Side-chain swaps in a nanobody against acyl carrier protein

The target is acyl carrier protein from Streptococcus pneumoniae serotype 4.

Target sequence: MAVFEKVQEIIVEELGKDASEVTLESTFDDLDADSLDLFQVISEIEDAFDIQIEAENDLKTVGDLVAYVEEQAK

Starting nanobody, numbered sequentially along the chain: QVQLQESGGGLVQAGGSLRLSCTTSGFTSSTFSLSWFRQAPGEEREFVGEIIVLFGVTRYADSVKGRFTISRDNAKNTFYLQMNSLKTEDTAVYYCARSSEPVEDYDDLDEYDPWGQGTQVTVSS

Structure prediction before any mutation:
Amino acid sequence: MAVFEKVQEIIVEELGKDASEVTLESTFDDLDADSLDLFQVISEIEDAFDIQIEAENDLKTVGDLVAYVEEQAK
Amino acid sequence: QVQLQESGGGLVQAGGSLRLSCTTSGFTSSTFSLSWFRQAPGEEREFVGEIIVLFGVTRYADSVKGRFTISRDNAKNTFYLQMNSLKTEDTAVYYCARSSEPVEDYDDLDEYDPWGQGTQVTVSS
């Protein structure tokens, strides 16, 4: 499964959104997520890709997150 | 290890604007959120707003929604509180505070470590 599709799946499941609402241009503000939901999304992505996401990063969009995960998972 | 320092407080007229800064030293990957609180004399610390640092997601207390904005400057490890349309009831010492986990109850001050030392904001009529 491609990185975007797996990230999208996690966001859809944790935030209860439709897949059509989650695009590379989506911001996490637009997705109206609460802080617990976002914490769980981070945790699920870290587990799925066996990475650590560091807070120094600025991952405003889903596309930013996907690019970060693609780089770290190599 | 993480230290927070607020700055930018001062005296401002009602209806005016002021921008506070929270500068971090030793920012760590374990930081989940950065929050602003305020405390008027004889009152408990009151939640003002938070930013979830990784994603830039913000939330605000009802009393400040539409007037206050939290932002982050990645280049300088600095967080800002832009305060517009200030009212005399906004007079308080403003604090920034860090949490490594989601905070469900903003009155649970034990969830925050560290705290800054505070900066005084005084809004005159």

All structures and binding effects described here come from computer prediction, not laboratory measurement.

Mutant 1. The starting nanobody, our first incumbent, receives p.Phe27Val/p.Phe32Lys/p.Val57Tyr. In CDR1, Phe27 has no lasting target contact and Phe32 rests on target Ser35 and Phe39; in CDR2, Val57 meets target Phe28, Asp29 and Leu38. The mutant is predicted to bind far more weakly and is dropped. It cannot be placed reliably on the target, so disruption of the two packing sites is only a possible explanation.

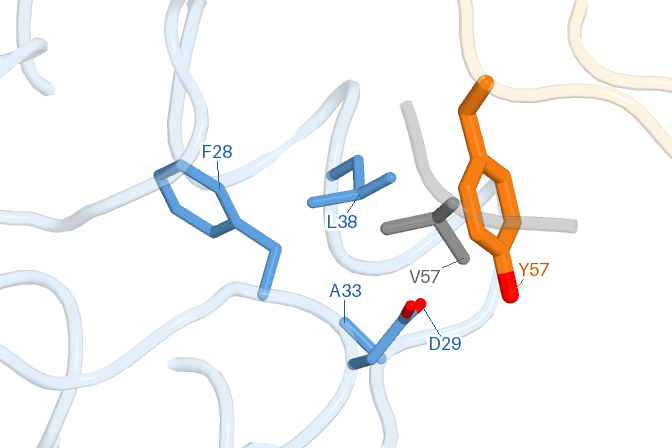
The p.Val57Tyr swap beside target Phe28, Asp29, Ala33 and Leu38, with the old side chain gray, the new one orange and target residues blue. Throughout, dashed lines are the polar contacts of just the one model drawn; a bond that most other predictions lack is treated as absent in the text.

Mutant 2. In p.Thr31Lys/p.Gly56Val/p.Pro102Gly, the outgoing Thr31 and Gly56 only graze target Ala55 and Asp29, respectively, while Pro102 of CDR3 lies against target Ser35, Leu36 and Phe39. The result is a predicted gain, and all three swaps are kept. In a shifted pose, Lys31 forms salt bridges with target Glu46 and Glu54, hydrogen-bonds to Gln52 and leans on Ile53. Val56 meets target Asp58 and Lys60, while binder Gly102 and Phe32 make little contact. Lysine plausibly suits this acidic patch, though no swap can be credited alone.

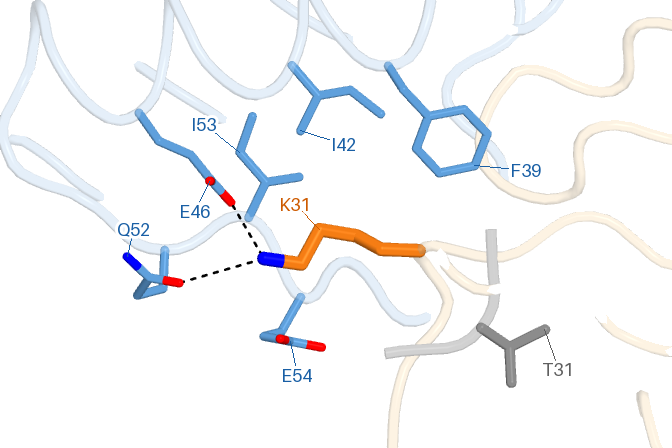
The p.Thr31Lys swap near target Glu46, Gln52, Ile53 and Glu54, with the old binder laid onto the new pose.

Mutant 3. Two tyrosines enter CDR1 with p.Thr28Tyr/p.Lys31Tyr. Thr28 only brushes target Glu54, whereas Lys31 holds the salt bridges just described. Binding is predicted to weaken, and the incumbent stays. Tyr28 finds no steady partner, and Tyr31 merely skims target Ala55. Losing the charge pairing probably costs more than the renewed packing of binder Phe32 returns.

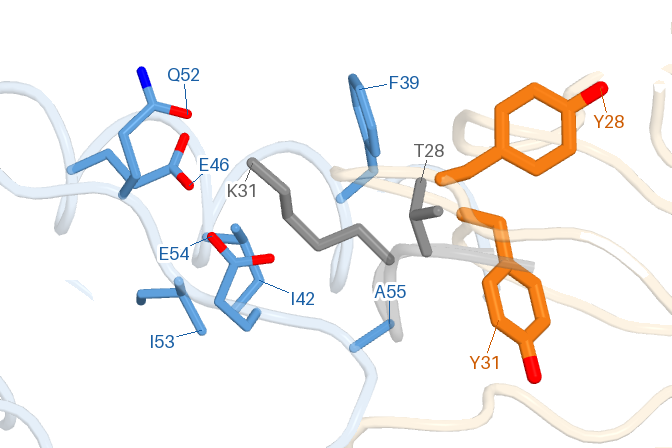
The p.Thr28Tyr/p.Lys31Tyr swaps with target Glu46, Glu54 and Ala55.

Mutant 4. The pair p.Lys31Arg/p.Val56Ser replaces the lysine bridging target Glu46 and Glu54 and the valine against target Asp58 and Lys60. A predicted loss follows, and neither swap is kept. Arg31 still pairs with target Glu46 and reaches Ile42 and Ser43, but leaves Gln52, Ile53 and Glu54; Ser56 touches only target Lys60. Positive charge alone may be insufficient at position 31, although the serine could also be responsible.

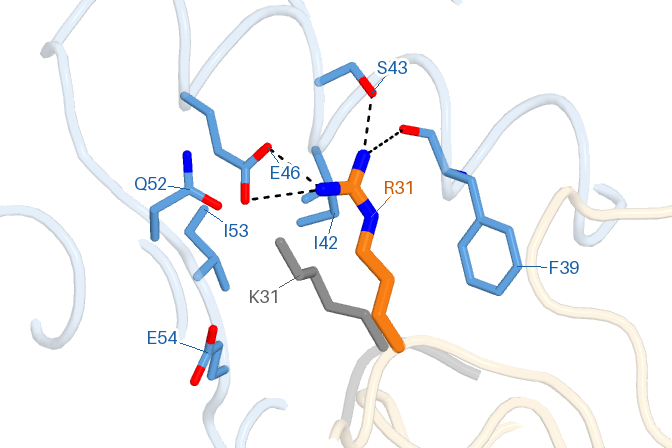
The p.Lys31Arg swap with target Ile42, Ser43, Glu46 and Glu54.

Mutant 5. The single swap p.Ser30Leu removes a CDR1 serine that hydrogen-bonds to the backbone of target Ala55. This mutant is predicted to bind more tightly and becomes the incumbent. Leu30 lies against target Asn57, and binder Lys31 gains a hydrogen bond to the backbone of target Ile53 while giving up its bridge to Glu54. A better fit along this target loop seems to outweigh the polar contacts lost.

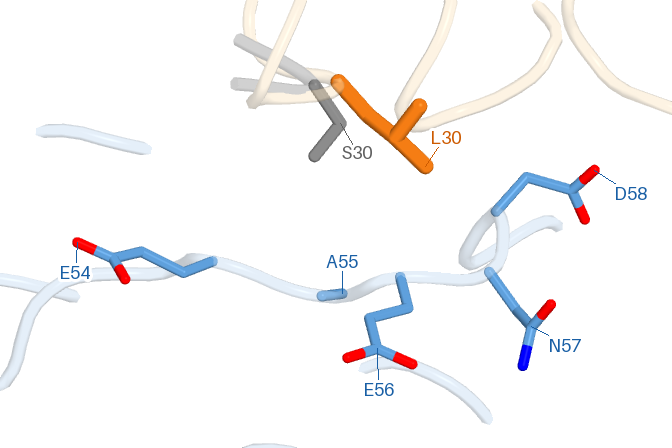
The p.Ser30Leu swap beside the target stretch from Glu54 to Asp58.

Mutant 6. With p.Leu54Tyr/p.Val57Tyr, two CDR2 side chains grow. Leu54 nestles against target Ile42, Ile53 and Leu59, sharing a backbone hydrogen bond with the last; Val57 covers target Phe28, Asp29 and Leu38. The predicted loss is large, and the incumbent stands. Tyr57 keeps the valine's partners and adds a hydrogen bond to target Ala33, but Tyr54 loses target Leu59 altogether. Its ring is probably too bulky for the leucine's place.

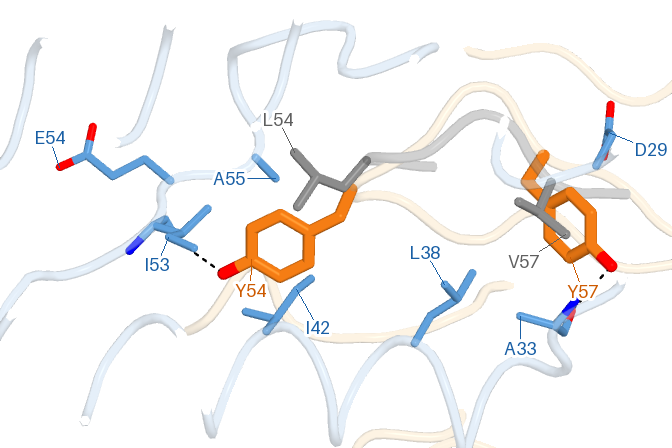
The p.Leu54Tyr/p.Val57Tyr swaps with target Ala33, Leu38, Ile42 and Ile53.

Mutant 7. The swap p.Phe32Tyr adds a hydroxyl to a ring that now only grazes target Phe39. Predicted binding is essentially unchanged, so phenylalanine stays. Tyr32 makes the same faint contact, suggesting that the position is peripheral in this pose.

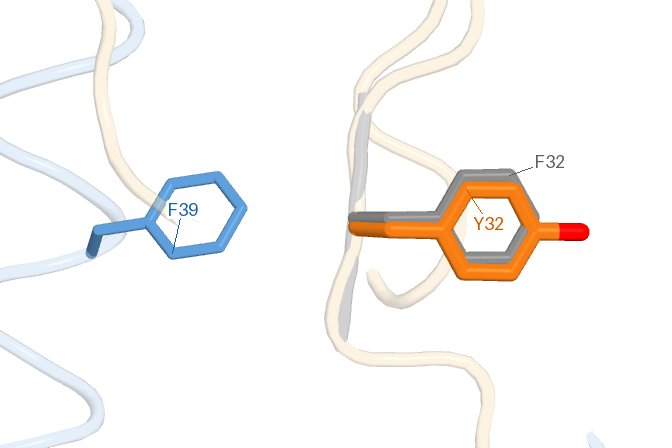
The p.Phe32Tyr swap beside target Phe39.

Mutant 8. In p.Leu30Asn/p.Gly102Pro, the leucine on target Asn57 turns polar, and proline replaces the glycine skimming target Ser35, Leu36 and Phe39. Predicted binding is much weaker, and both swaps are discarded. Asn30 hydrogen-bonds to the target backbone at Ala55 and Glu56, and Pro102 presses on target Leu36 and Phe39. However, binder Lys31 and Leu54 both stop packing against target Ile53, so the new contacts may come at the expense of overall fit.

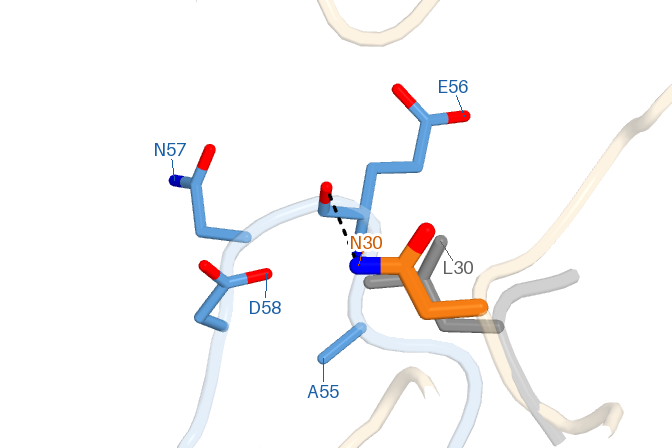
The p.Leu30Asn swap with target Ala55, Glu56, Asn57 and Asp58.

Mutant 9. Next comes p.Thr58Tyr/p.Gly102Lys/p.Val103His. Thr58 and Val103 make backbone hydrogen bonds to target Asp29 and Ser35, respectively, and Gly102 lies lightly over the helix bearing Ser35. The mutant is predicted to bind more weakly and is set aside. All three new residues make only glancing contact, and both hydrogen bonds disappear, perhaps because larger side chains hold the backbones apart.

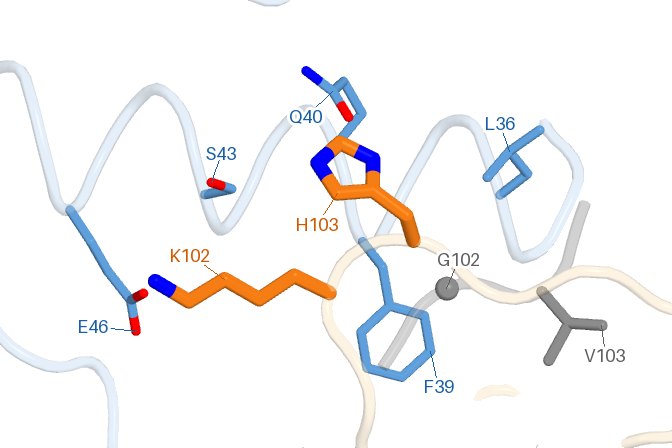
The p.Gly102Lys/p.Val103His swaps near target Leu36, Phe39 and Gln40, with the old binder laid onto the new pose.

Mutant 10. On its own, p.Lys31Phe replaces the lysine that pairs with target Glu46, lies along Ile42 and Ile53, and bonds to the Ile53 backbone. A large predicted loss leaves the incumbent in place. Phe31 rests on target Phe39 and Ile42, but its ring can supply neither polar interaction. Hydrophobic contact apparently cannot substitute for the lysine's amino group.

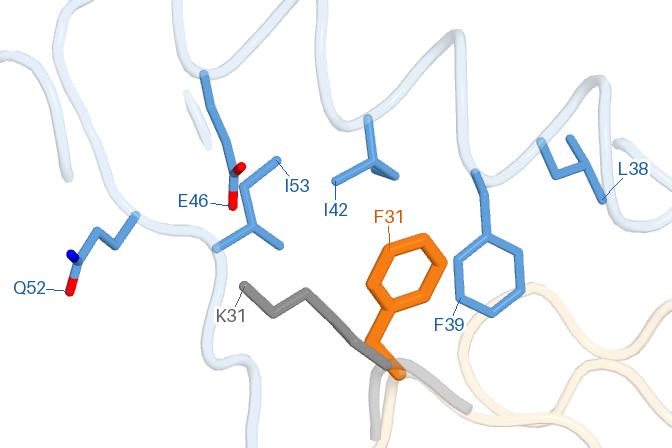
The p.Lys31Phe swap with target Phe39, Ile42, Glu46 and Ile53.

Mutant 11. Charges change in p.Val56Asp/p.Glu101Arg. Val56 sits against target Asp58 and Lys60, while Glu101 scarcely reaches target Ser35 and Phe39. The prediction is about level with the incumbent, which is retained. Asp56 gains a salt bridge to target Lys60 but lies near the like-charged Asp58, so attraction and repulsion may cancel. Arg101 stays at the margin.

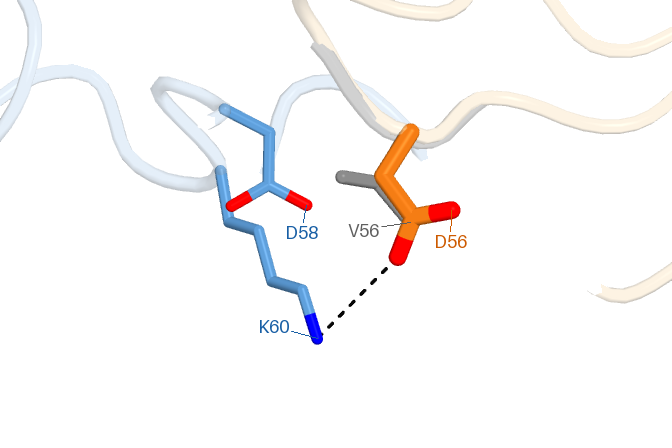
The p.Val56Asp swap with target Asp58 and Lys60.

Mutant 12. The swaps p.Leu30Trp/p.Val56His/p.Gly102Asn enlarge the leucine on target Asn57, the valine on target Asp58 and Lys60, and the glycine near target Leu36. Binding is predicted to be far weaker, and none is kept. Trp30 moves to target Glu56, His56 hydrogen-bonds to target Asp58, and Asn102 makes little contact. Binder Lys31 loses target Ile53 and binder Thr58 its bond to target Asp29, suggesting that the added bulk unsettles neighboring contacts.

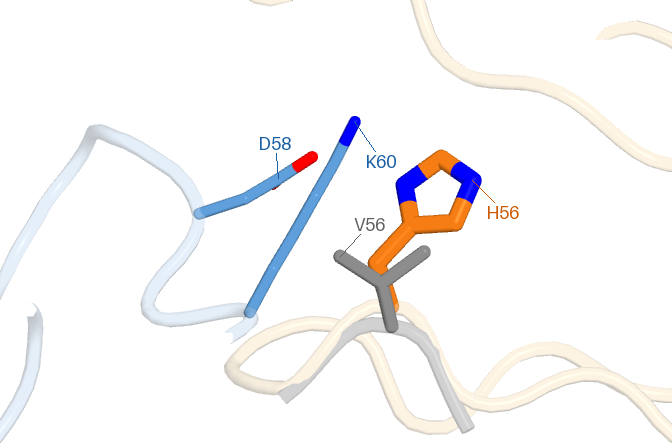
The p.Val56His swap with target Asp58 and Lys60.

Mutant 13. In p.Ser33Val/p.Ser100Ile, a CDR1 serine and a CDR3 serine, each just brushing target Phe39, become hydrophobic. A predicted gain makes this the new incumbent. Val33 now packs against target Phe39, Ile100 still only grazes it, and binder Phe55 reaches target Leu65. Covering the aromatic ring with valine is a likely reason, though the swaps are not tested separately.

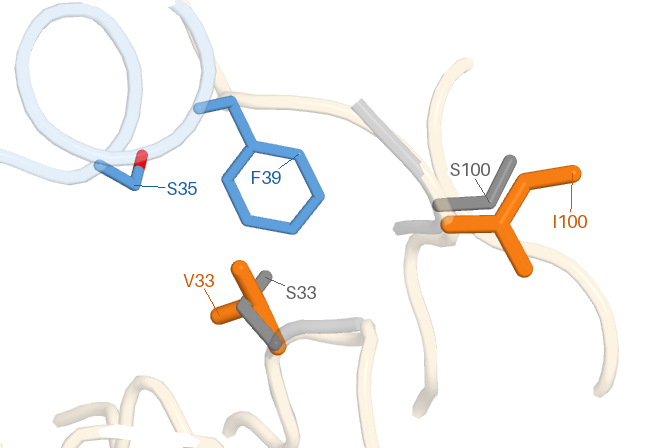
The p.Ser33Val/p.Ser100Ile swaps with target Ser35 and Phe39.

Mutant 14. The next combination is p.Leu30Arg/p.Gly102Pro/p.Glu104Asp. Leu30 now contacts target Glu56 and Asn57, Gly102 skims the target helix, and Glu104 rests on target Leu36. The outcome is a predicted loss, so the incumbent holds. Arg30 forms a salt bridge with target Asp58 and Pro102 settles on the helix, but the shorter Asp104 has no steady partner and binder Phe55 leaves target Leu65. The lost packing may outweigh the additions.

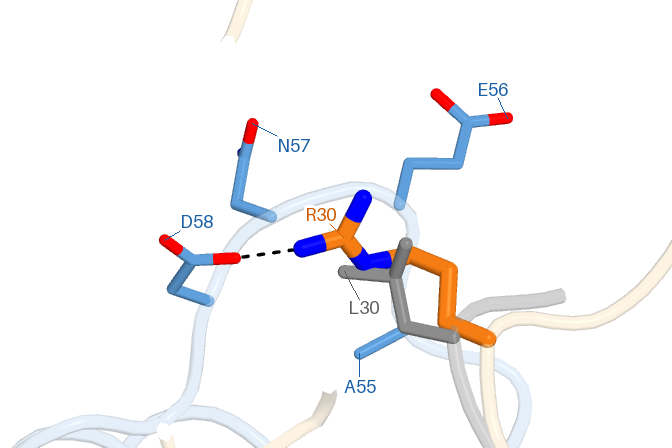
The p.Leu30Arg swap with target Glu56, Asn57 and Asp58.

Mutant 15. Two neighbors shrink in p.Leu30Gly/p.Lys31Val: the leucine on target Glu56 and Asn57, and the lysine holding target Glu46 and Ile53. The mutant is predicted to bind much more weakly and is dropped. Gly30 hardly reaches the target, Val31 meets target Phe39 and Ile42, and binder Leu54 no longer packs against target Ile42 or Leu59. As in mutant 10, the missing amino group probably contributes.

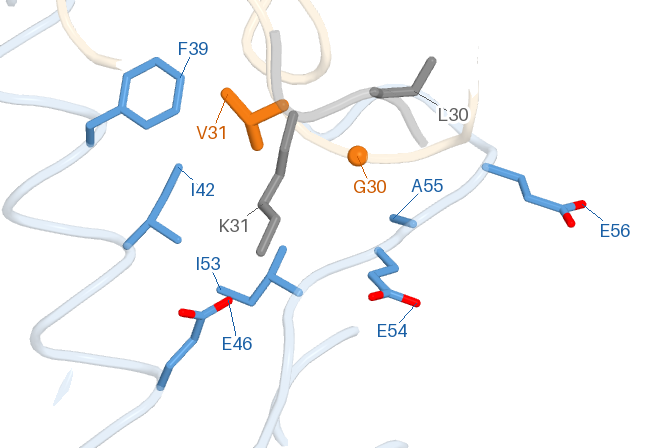
The p.Leu30Gly/p.Lys31Val swaps with target Phe39, Ile42, Glu46, Ile53 and Glu56.

Mutant 16. The set p.Leu54Ala/p.Phe55Gly/p.Ile100Leu alters CDR2 and CDR3. Leu54 and Phe55 share target Ile42 and Leu59, Phe55 also contacts target Phe28, Leu38 and Leu65, and Ile100 grazes target Phe39. Predicted binding falls sharply, and the incumbent remains. No reliable pose emerges, plausibly because trimming both CDR2 side chains removes the hydrophobic center of the interface.

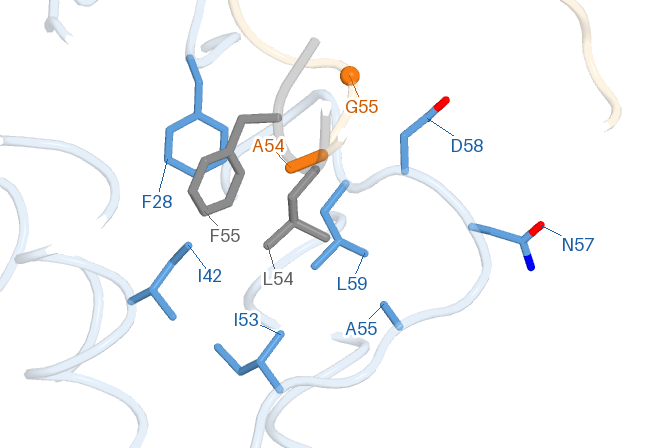
The p.Leu54Ala/p.Phe55Gly swaps near target Phe28, Ile42 and Leu59, with the mutant laid onto the earlier design's pose.

Mutant 17. With p.Leu54Asn, a polar residue of similar size replaces the leucine against target Ile42 and Leu59. The swap brings a large predicted loss and is rejected. Asn54 keeps the backbone hydrogen bond to target Leu59 but loses the packing, which suggests that this site needs a nonpolar side chain as well.

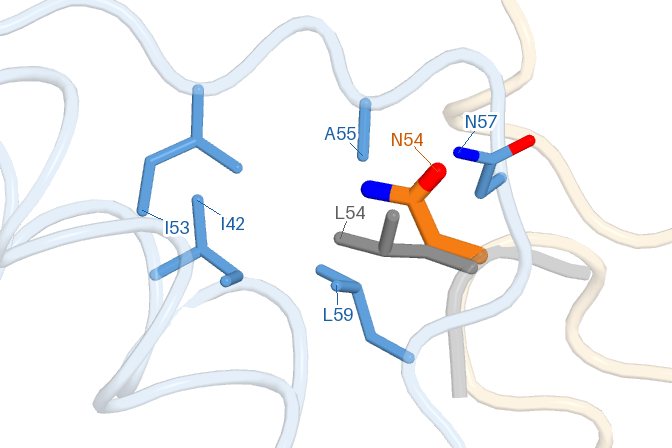
The p.Leu54Asn swap with target Ile42, Ile53 and Leu59.

Mutant 18. The swap p.Gly102Val adds a branched side chain where glycine lightly touches target Ser35, Leu36 and Phe39. The mutant is predicted to bind far more weakly, so glycine stays. Val102 presses on target Leu36 and Phe39, but binder Glu104 loses target Leu36 and binder Thr58 its bond to target Asp29. A side chain here may keep the nanobody from seating well, consistent with the other replacements of this glycine.

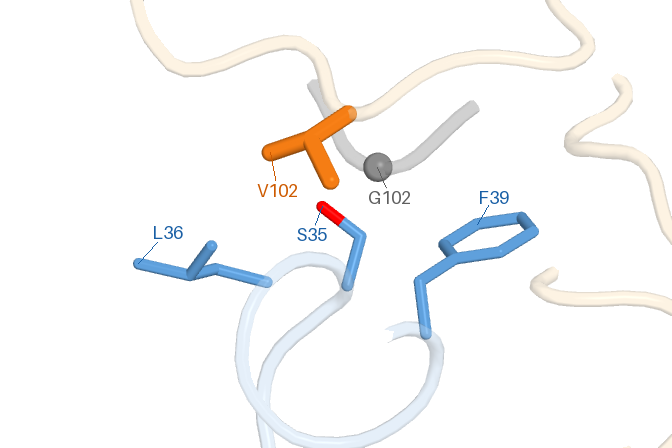
The p.Gly102Val swap with target Ser35, Leu36 and Phe39.

The best design overall is mutant 13, which carries p.Ser30Leu/p.Thr31Lys/p.Ser33Val/p.Gly56Val/p.Ser100Ile/p.Pro102Gly. It is predicted to bind far more tightly than the starting nanobody, with a confidently modelled interface.

Final sequence: QVQLQESGGGLVQAGGSLRLSCTTSGFTSLKFVLSWFRQAPGEEREFVGEIIVLFVVTRYADSVKGRFTISRDNAKNTFYLQMNSLKTEDTAVYYCARSIEGVEDYDDLDEYDPWGQGTQVTVSS

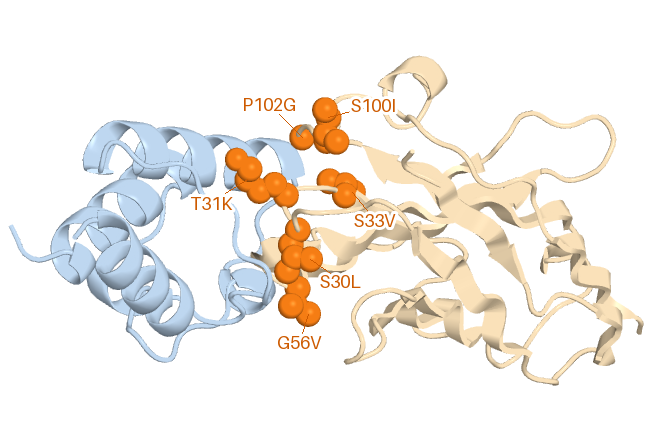
The whole final complex, with the target pale blue, the binder pale orange and side chains that differ from the start as orange spheres.

Against this target, the predictions favor a hydrophobic CDR2 center, with Leu54 and Phe55 on the patch formed by target Phe28, Leu38, Ile42, Leu59 and Leu65, flanked by binder Ile52 and Val57. In CDR1 they favor lysine at 31, reaching both target Glu46 and the Ile53 backbone, leucine at 30 against target Glu56 and Asn57, and probably a small hydrophobic residue at 33 on target Phe39. Glycine is preferred at binder position 102, while backbone hydrogen bonds from binder Leu54, Thr58 and Val103 appear worth preserving. The changes to avoid, by these predictions, are an uncharged residue at binder position 31, a polar residue at 54 (and probably a much smaller or larger one), and added bulk at 102, even when the swap makes new contacts of its own.